The site on this MIP18 family-like domain-containing protein posed a mixed chemical problem: hydrophobic side chains lay among charged ones and stretches of exposed backbone, so a binder had to cover nonpolar surface without leaving buried polar groups unpartnered. The structures and effects described came from a prediction model, not from measurement, and real binding may differ.

Target sequence: MVTEEKIRAALKECYDPEIPVNIVDLGLIYDIRIDGDNVEVDMTLTAPGCPMHVPMSEDARQKIEAIDGVKSAKVNVVWDPPWSPERLSSDAKKALGFGA

Starting antibody Fv: VH: QVQLVQSGAEVKKPGASVKVSCKASGYDFKKYQTNWVRQAPGQGLEWMGWIKPHFDYADYAQKVQGRVTMTADTSTSTAYMDLRSLRSDDTAVYYCARGNRIQELLGMDVWGQGTTVTVSS VL: DIVMTQTPLSLSVTPGQPASISCKSSQSLLYGNGINYLYWYLQKPGQPPQLLIYEASNRASGVPDRFSGSGSGTDFTLKISRVEAEDVGIYYCMQDLENPITFGQGTKVEIK

Structure prediction before any mutation:
């Protein structure tokens, strides 16, 4: 059965190319929608205009489609609302020097 | 060689603004935070804030919140601190300091030479 | 804000003798990853501060081994095993656990 937990676990294998922290801990995942075997994810980036959004979203899509039971995955790159450090996990905040 | 070079001394009147520059060389500027720390005559060190260029994000000490803007230009590897509505108690030496690198939290390991800002009527 | 308190505020030392500076924080600086976010700086006369010790006990690059840091939680110590003339200046502890980053008041070390 496809679950949000399994999707987040797959997405934790995806990393920002400049910040070696996974995209879930960076707070880049805005929404996960599951419709049977079909998965749609809205994700963002830490800075506007990052040229790596295409490879990052394609990596995420491939990791989700590799989950047993997933028929299709779509990853949308969204810019609104803008990412903010409040979205970082507590450990990511500390590792990146934002404080505890 | 890792180096931070700051703009020259400033003399200002109360109510004016000052913008101090901090030119970085010898390292990947975008990957490090740049801190601003000031020292009033005969006093200790006071952190004012930092800028993290790769996040395009700054954080400020509450005492100067609303009067300060910290920016970074990654194309020139230069950090700026703009302090507005100057008061006589803003008289200090202002330092920029390279701070934590992404995933390496080594503290403020390289400092600029300091910029003296004097605010007097 | 985390308050950093140094003692003594002034220290006069005979050359070649040890010196010890205490820094106490109002909150624990030990994070869940096992790291104490405590740093030591020396500001020599007429110079900007320079990093001596990071994460409570690690010497920064180029810092002589006569400098050592110790402690955990709220109590930290900087020791100089043999004070030399070049060690004169003001020593500051700093915390970087949370914003605002805060410094101790400083300890002036001079040769008598």
């Amino acid at each position: 059965m496809v679950t949000e937990e399994k999707i987040r676990a797959a997405l934790k294998e995806c990393y920002d190319p400049e910040i070696p922290v996974n995209i879930v801990d960076l707070g880049l995942i805005y929404d996960i929608r599951i419709d049977g075997d079909n998965v749609e994810v809205d994700m963002t980036l830490t800075a506007p205009g990052c040229p790596m959004h295409v490879p990052m979203s394609e990596d995420a899509r491939q990791k989700i489609e590799a989950i047993d039971g997933v028929k299709s995955a779509k990853v949308n790159v969204v810019w609104d609302p803008p990412w903010s450090p409040e979205r970082l996990s507590s450990d990511a905040k500390k590792a990146l020097g934002f404080g505890a | 060689q890792v180096q931070l070079v700051q703009s020259g001394a400033e003399v200002k009147k109360p109510g004016a603004s000052v913008k101090v520059s901090c030119k970085a060389s010898g390292y990947d500027f975008k990957k490090y935070q740049t801190n601003w720390v000031r020292q009033a005559p005969g006093q200790g060190l006071e952190w004012m804030g930092w800028i993290k260029p790769h996040f395009d994000y700054a954080d400020y000490a509450q005492k100067v919140q609303g009067r300060v803007t910290m920016t970074a230009d990654t194309s020139t590897s230069t950090a700026y601190m703009d302090l507005r509505s100057l008061r006589s108690d803003d008289t200090a030496v202002y330092y920029c300091a390279r701070g934590n690198r992404i995933q390496e939290l080594l503290g403020m390991d390289v400092w600029g030479q300091g910029t003296t800002v004097t605010v007097s009527s | 804000d985390i308050v950093m308190t140094q003692t003594p505020l002034s220290l006069s030392v005979t050359p070649g003798q040890p010196a010890s500076i205490s820094c106490k924080s109002s909150q624990s600086l030990l994070y869940g990853n096992g790291i104490n976010y405590l740093y030591w700086y020396l500001q020599k006369p007429g110079q900007p501060p320079q990093l001596l010790i990071y994460e409570a006990s690690n010497r920064a690059s180029g810092v002589p081994d006569r400098f050592s840091g110790s402690g955990s939680g709220t109590d930290f110590t900087l020791k100089i095993s043999r004070v030399e003339a070049e060690d004169v200046g003001i020593y500051y502890c700093m915390q970087d656990l949370e914003n605002p980053i805060t410094f101790g008041q400083g300890t002036k070390v001079e040769i008598k």

Binder residues carry H: or L: for the heavy or light chain, and target residues have no prefix. Numbering is sequential along each chain. The parent is the best design at each point.

The first mutant combined tyrosine in place of H:His54, arginine in place of L:Gly32 and aspartate in place of L:Leu97, and was predicted to be a tighter binder than the starting design. In CDR-H2, the tyrosine kept histidine's packing against Ile19 and added a hydrogen bond to Glu18, which lost its salt bridge with H:Lys30. The arginine in CDR-L1 paired with Asp91, where glycine had made no lasting contact. The aspartate in CDR-L3 paired with Lys94 while retaining leucine's backbone bonds. Better polar matching plausibly helped, though no single mutation could be credited. All three were carried forward.

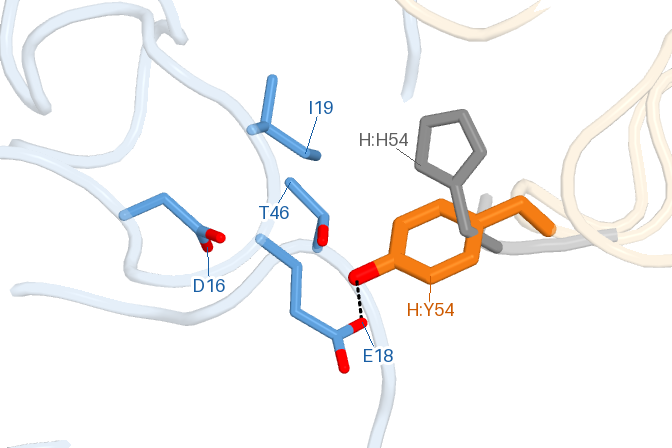
Tyrosine in place of H:His54 near Glu18 and Ile19, with the old side chain gray, the new one orange and target residues blue. Only one of the repeated predictions is pictured each time, with dashes for its possible hydrogen bonds; the text goes by what most predictions agree on, which may be fewer bonds.

The predicted effect of isoleucine in place of H:Leu105, phenylalanine in place of L:Tyr31 and serine in place of L:Asp97 was weaker binding. Phenylalanine still lay against Lys94 but had no hydroxyl to offer Asp91. Serine gave up the Lys94 salt bridge and the backbone bond to Ala100, and the CDR-H3 isoleucine only grazed Gly97, where leucine had packed. The lost polar pairings may explain the result. The parent was kept.

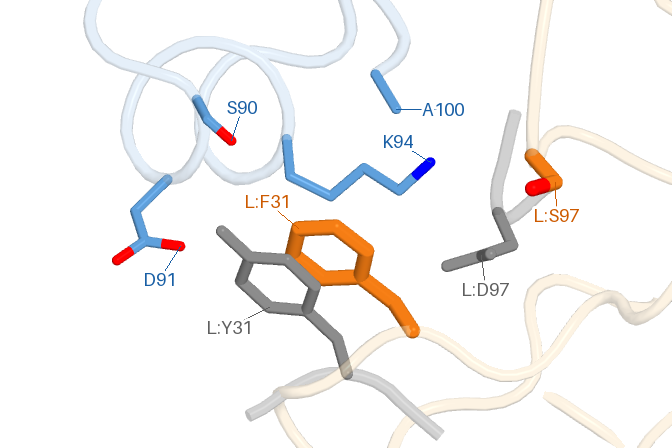
Phenylalanine in place of L:Tyr31 and serine in place of L:Asp97, with Asp91, Lys94 and Ala100.

The model suggested that tyrosine in place of L:Asp97 and phenylalanine in place of L:Ile101 left affinity higher than before. Tyrosine traded the salt bridge for packing against Lys94, whose long aliphatic stem can suit an aromatic ring. Phenylalanine rested on Gly99, whereas isoleucine had made no stable contact. Nearby, L:Tyr37 and L:Asn99 gained hydrogen bonds to the target's backbone. H:Tyr57 bonded to Glu86, although some other heavy-chain contacts lapsed. This mutant became the parent.

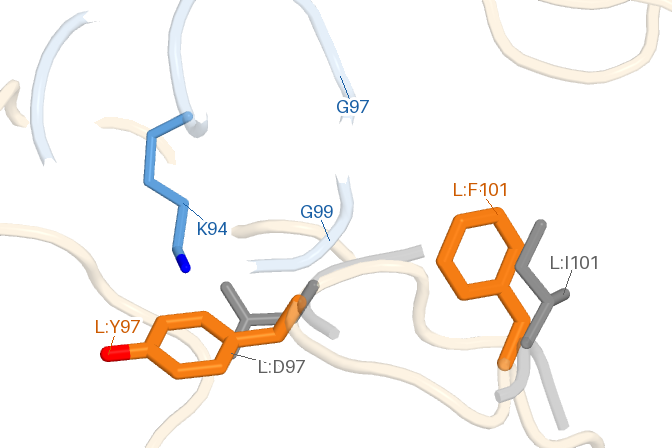
Tyrosine in place of L:Asp97 and phenylalanine in place of L:Ile101, with Lys94, Gly97 and Gly99.

Weaker binding was computed for methionine in place of H:Tyr54 with glutamine in place of L:Tyr97. Methionine lost the Glu18 hydrogen bond and the packing against Glu18 and Ile19. Glutamine hydrogen-bonded to Lys94 instead of lying along it. Two flexible side chains apparently could not replace the two rings, and neither was retained.

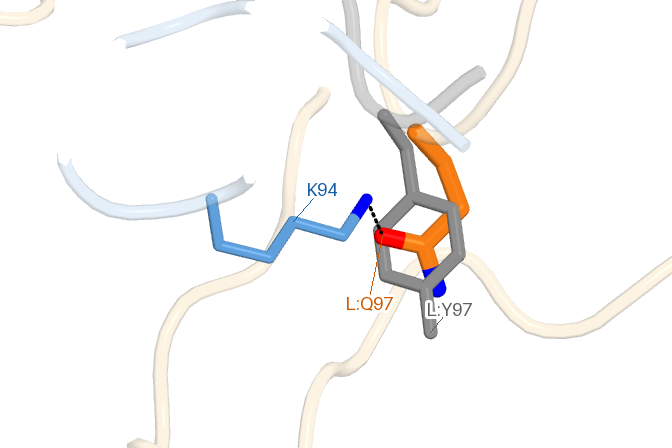
Glutamine in place of L:Tyr97, beside Lys94.

The predicted effect of tyrosine in place of both H:Lys52 and H:Phe55 was severely detrimental. In the parent, the lysine bonded to the Leu96 backbone and leaned on Phe98, while the phenylalanine sat among Ile19, Trp83 and Phe98. The mutant could not be placed reliably on the target, so it offered no contacts to interpret. Crowding, or a hydroxyl forced into nonpolar surroundings, was a possible cause.

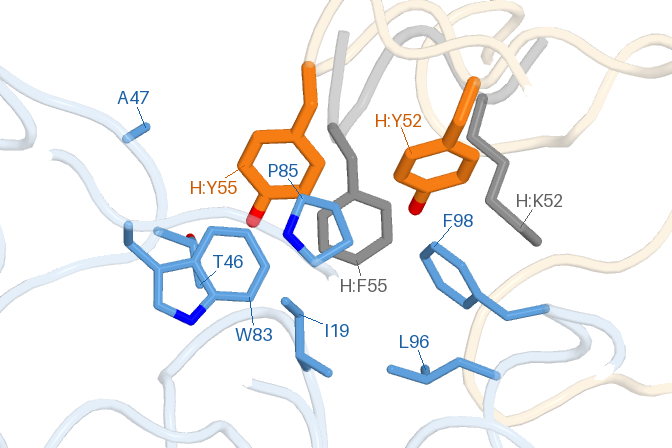
Tyrosine in place of H:Lys52 and H:Phe55, laid onto the parent's pose near Ile19, Trp83, Leu96 and Phe98.

With tyrosine in place of H:Lys52, glycine in place of L:Arg32 and aspartate in place of L:Asn99, the modelled binder was looser than the parent. Tyrosine kept the Phe98 contact but not the bond to Leu96. Glycine removed the Asp91 salt bridge, and aspartate lost the backbone pairing with Gly99. Any of these losses could have contributed, and the parent stood.

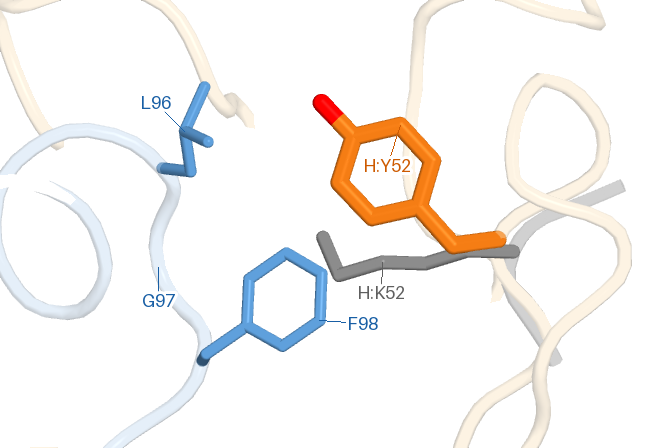
Tyrosine in place of H:Lys52, with Leu96, Gly97 and Phe98.

Threonine in place of both L:Glu98 and L:Phe101 was expected to weaken binding. Position L:98 made only glancing contact before and after, but the small threonine at L:101 no longer covered Gly99. The bonds from L:Tyr37 and L:Asn99 to the target's backbone also disappeared, suggesting that the ring had helped seat this part of the light chain. Both mutations were dropped.

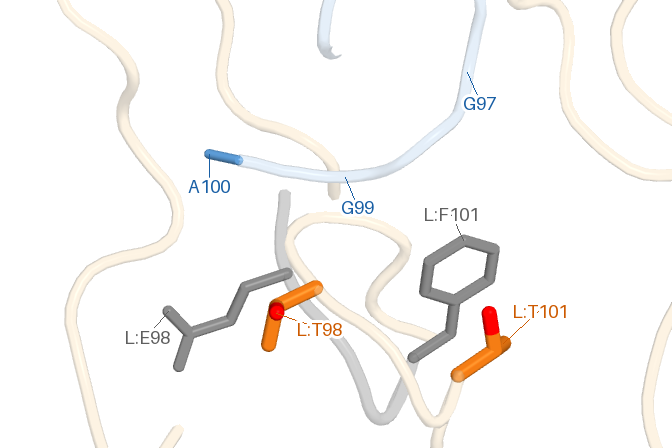
Threonine in place of L:Glu98 and L:Phe101, near Gly97, Gly99 and Ala100.

According to the model, arginine in place of H:Tyr57 and proline in place of H:Leu105 left affinity lower. Arginine formed a salt bridge with Glu86 and stayed against Pro85, but lost tyrosine's contact with Phe98. Proline gave up leucine's light touch on Lys94 through Gly97 and may also have constrained CDR-H3. The parent was unchanged.

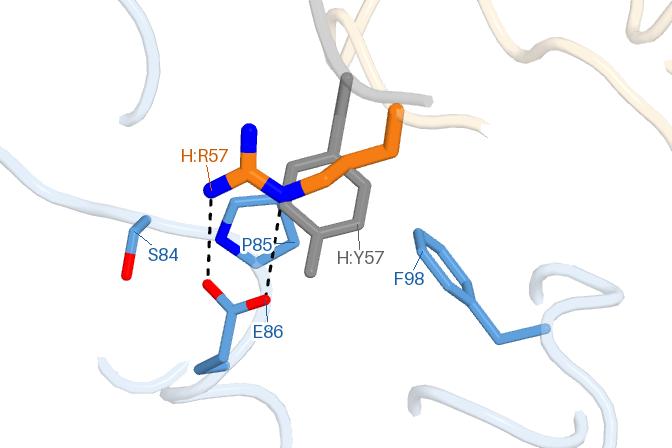
Arginine in place of H:Tyr57, with Pro85, Glu86 and Phe98.

Phenylalanine in place of L:Asp96 was computed to give weaker binding. Aspartate had only brushed Gly99 and phenylalanine found no lasting partner, so direct contacts explained little. The loss of the bond between L:Asn99 and Gly99 hinted that the aspartate supported the shape of CDR-L3, and it stayed.

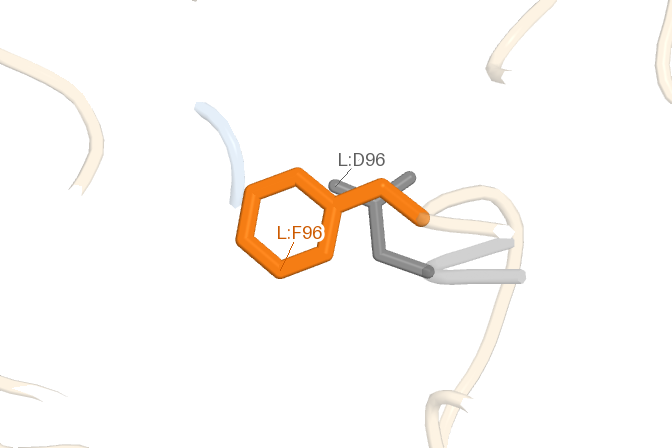
Phenylalanine in place of L:Asp96, with no target residue close enough to draw.

On its own, arginine in place of H:Tyr57 had a detrimental effect on predicted binding. Again a salt bridge replaced the hydrogen bond to Glu86, and packing against Glu86 and Phe98 was lost. With this mutation isolated, the ring's broad contact appeared to be worth more than a charge pair, and tyrosine was kept.

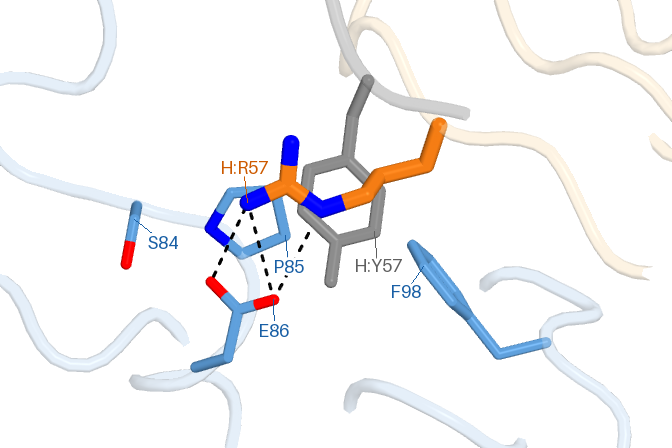
Arginine in place of H:Tyr57, beside Ser84, Pro85, Glu86 and Phe98.

A CDR-H3 mutant with serine in place of H:Asn100, tyrosine in place of H:Ile102 and leucine in place of H:Gln103 was predicted to bind about as tightly as the parent. Serine, like asparagine, stayed marginal. Tyrosine reached beyond Ile19 to Pro20 and Leu96, and leucine added Ala95 to the existing Pro20 contact. The contacts did not reveal why the extra packing brought no benefit, and the mutations were not adopted.

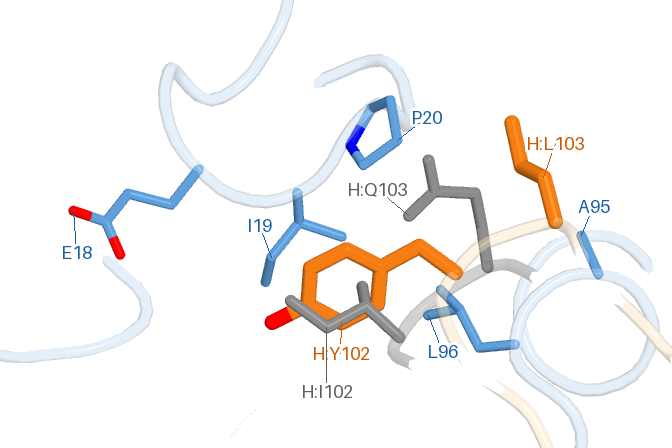
Tyrosine in place of H:Ile102 and leucine in place of H:Gln103, with Ile19, Pro20, Ala95 and Leu96.

The expected result of leucine in place of L:Tyr97 and aspartate in place of L:Asn99 was weaker binding. Leucine preserved both the packing and the backbone bond with Lys94, and added a backbone bond to Ala100. Aspartate again failed to pair with Gly99. Either the missing ring or the new charge could have been responsible, and the parent remained.

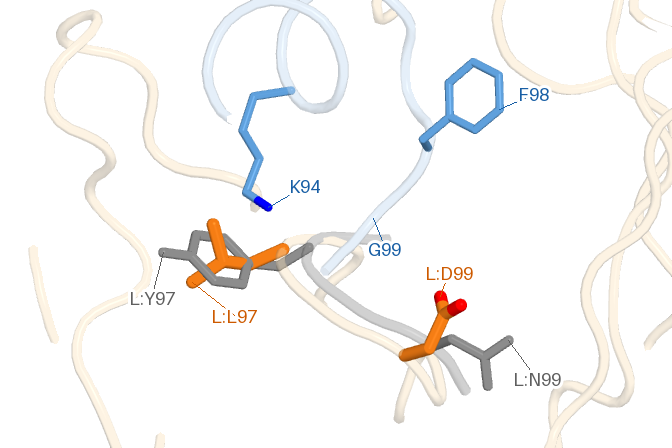
Leucine in place of L:Tyr97 and aspartate in place of L:Asn99, with Lys94, Phe98 and Gly99.

The model indicated that tyrosine in place of H:Lys52, alone, left affinity about where it was. Packing against Phe98 persisted, and a new bond from H:Gln33 to the Gly97 backbone perhaps offset the lost bond to Leu96. The earlier losses involving this mutation therefore probably arose from its companions, or from the combinations. Lysine stayed in the parent.

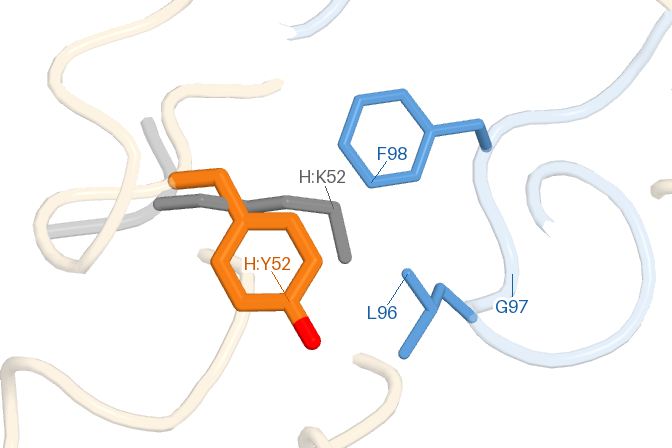
Tyrosine in place of H:Lys52, beside Leu96, Gly97 and Phe98.

For valine in place of H:Phe55, aspartate in place of H:Ile102 and leucine in place of L:Tyr31, computed binding was far weaker. No trustworthy bound structure emerged. Judging from the parent, valine would have covered less of the hydrophobic patch, aspartate would have put a charge beside Ile19, and leucine's side chain could not have bonded to Asp91. None was carried forward.

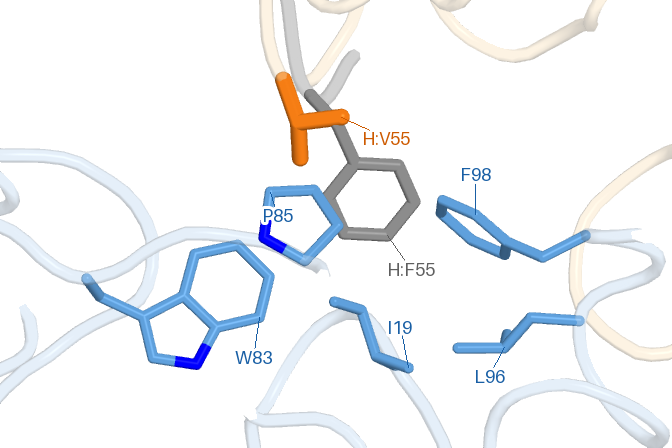
Valine in place of H:Phe55, laid onto the parent's pose among Ile19, Trp83, Pro85, Leu96 and Phe98.

The modelled effect of glycine in place of L:Tyr97 was unfavorable. The backbone bond to Lys94 survived, but the side-chain packing vanished, as did a bond from L:Tyr31 to the Asp91 backbone. This single mutation showed that the retained tyrosine mattered to the prediction, probably by covering Lys94 and perhaps by limiting loop flexibility.

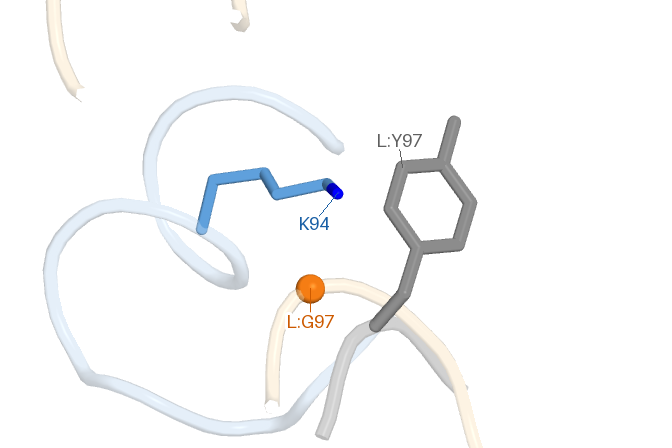
Glycine in place of L:Tyr97, beside Lys94.

Serine in place of H:Arg101 produced a binder predicted to be tighter than the parent. Neither residue made stable contact with the target, so the effect was presumably indirect. H:Lys31 gained a salt bridge with Glu18, H:Gln103 exchanged Pro20 packing for a bond to the Glu18 backbone, and H:Leu105 settled against Leu96. Removing a bulky cation may have let CDR-H3 fit more closely. The mutation was kept.

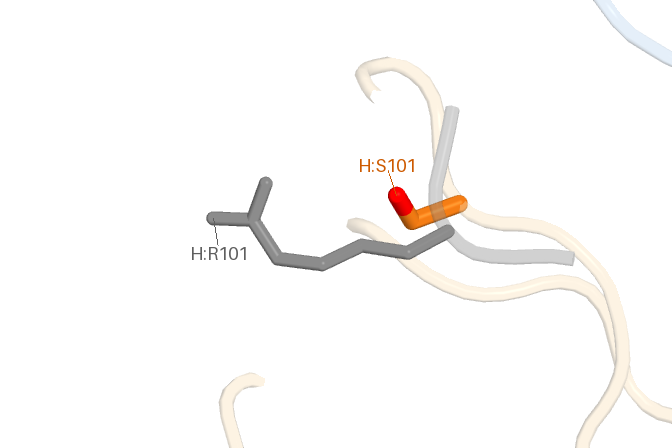
Serine in place of H:Arg101, with no target residue near enough to draw.

That mutant was the best design overall, with predicted binding far better than that of the starting design. It carried H:Tyr54, H:Ser101, L:Arg32, L:Tyr97 and L:Phe101.

Final sequence: VH: QVQLVQSGAEVKKPGASVKVSCKASGYDFKKYQTNWVRQAPGQGLEWMGWIKPYFDYADYAQKVQGRVTMTADTSTSTAYMDLRSLRSDDTAVYYCARGNSIQELLGMDVWGQGTTVTVSS VL: DIVMTQTPLSLSVTPGQPASISCKSSQSLLYRNGINYLYWYLQKPGQPPQLLIYEASNRASGVPDRFSGSGSGTDFTLKISRVEAEDVGIYYCMQDYENPFTFGQGTKVEIK

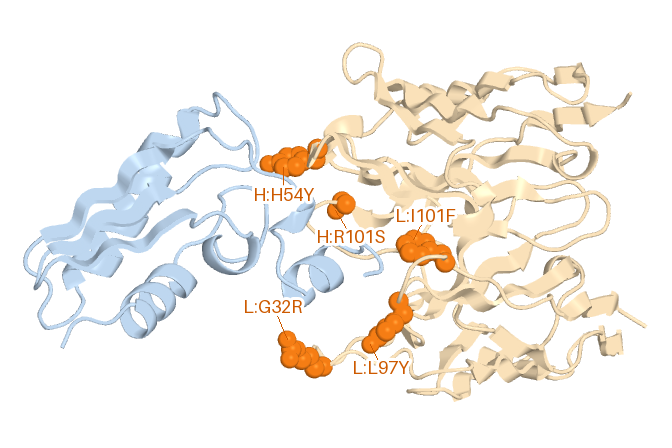
The whole final complex, with the target pale blue, the binder pale orange and side chains that differ from the start as orange spheres.

The predictions favored an aromatic CDR-H2, with H:Phe55 in the patch formed by Ile19, Trp83 and Phe98, H:Trp50 against Phe98, and tyrosines at H:54 and H:57 combining packing with hydrogen bonds to Glu18 and Glu86. On the light chain, the preferred designs surrounded Lys94 with tyrosines at L:31, L:37 and L:97, met Asp91 with L:Tyr31 and L:Arg32, and held Gly99 with the L:Phe101 ring and the L:Asn99 backbone. Single mutations supported tyrosine at H:57 and L:97 and, away from close contact, aspartate at L:96 and serine at H:101. The other preferences rested on combined mutations or on contacts alone. Position H:52 tolerated tyrosine, and the mutant with extra CDR-H3 packing gained nothing. The predictions argued against trading interface rings for small or flexible side chains, against disturbing the backbone pairing with Gly99, and most strongly against the combinations that replaced H:Phe55.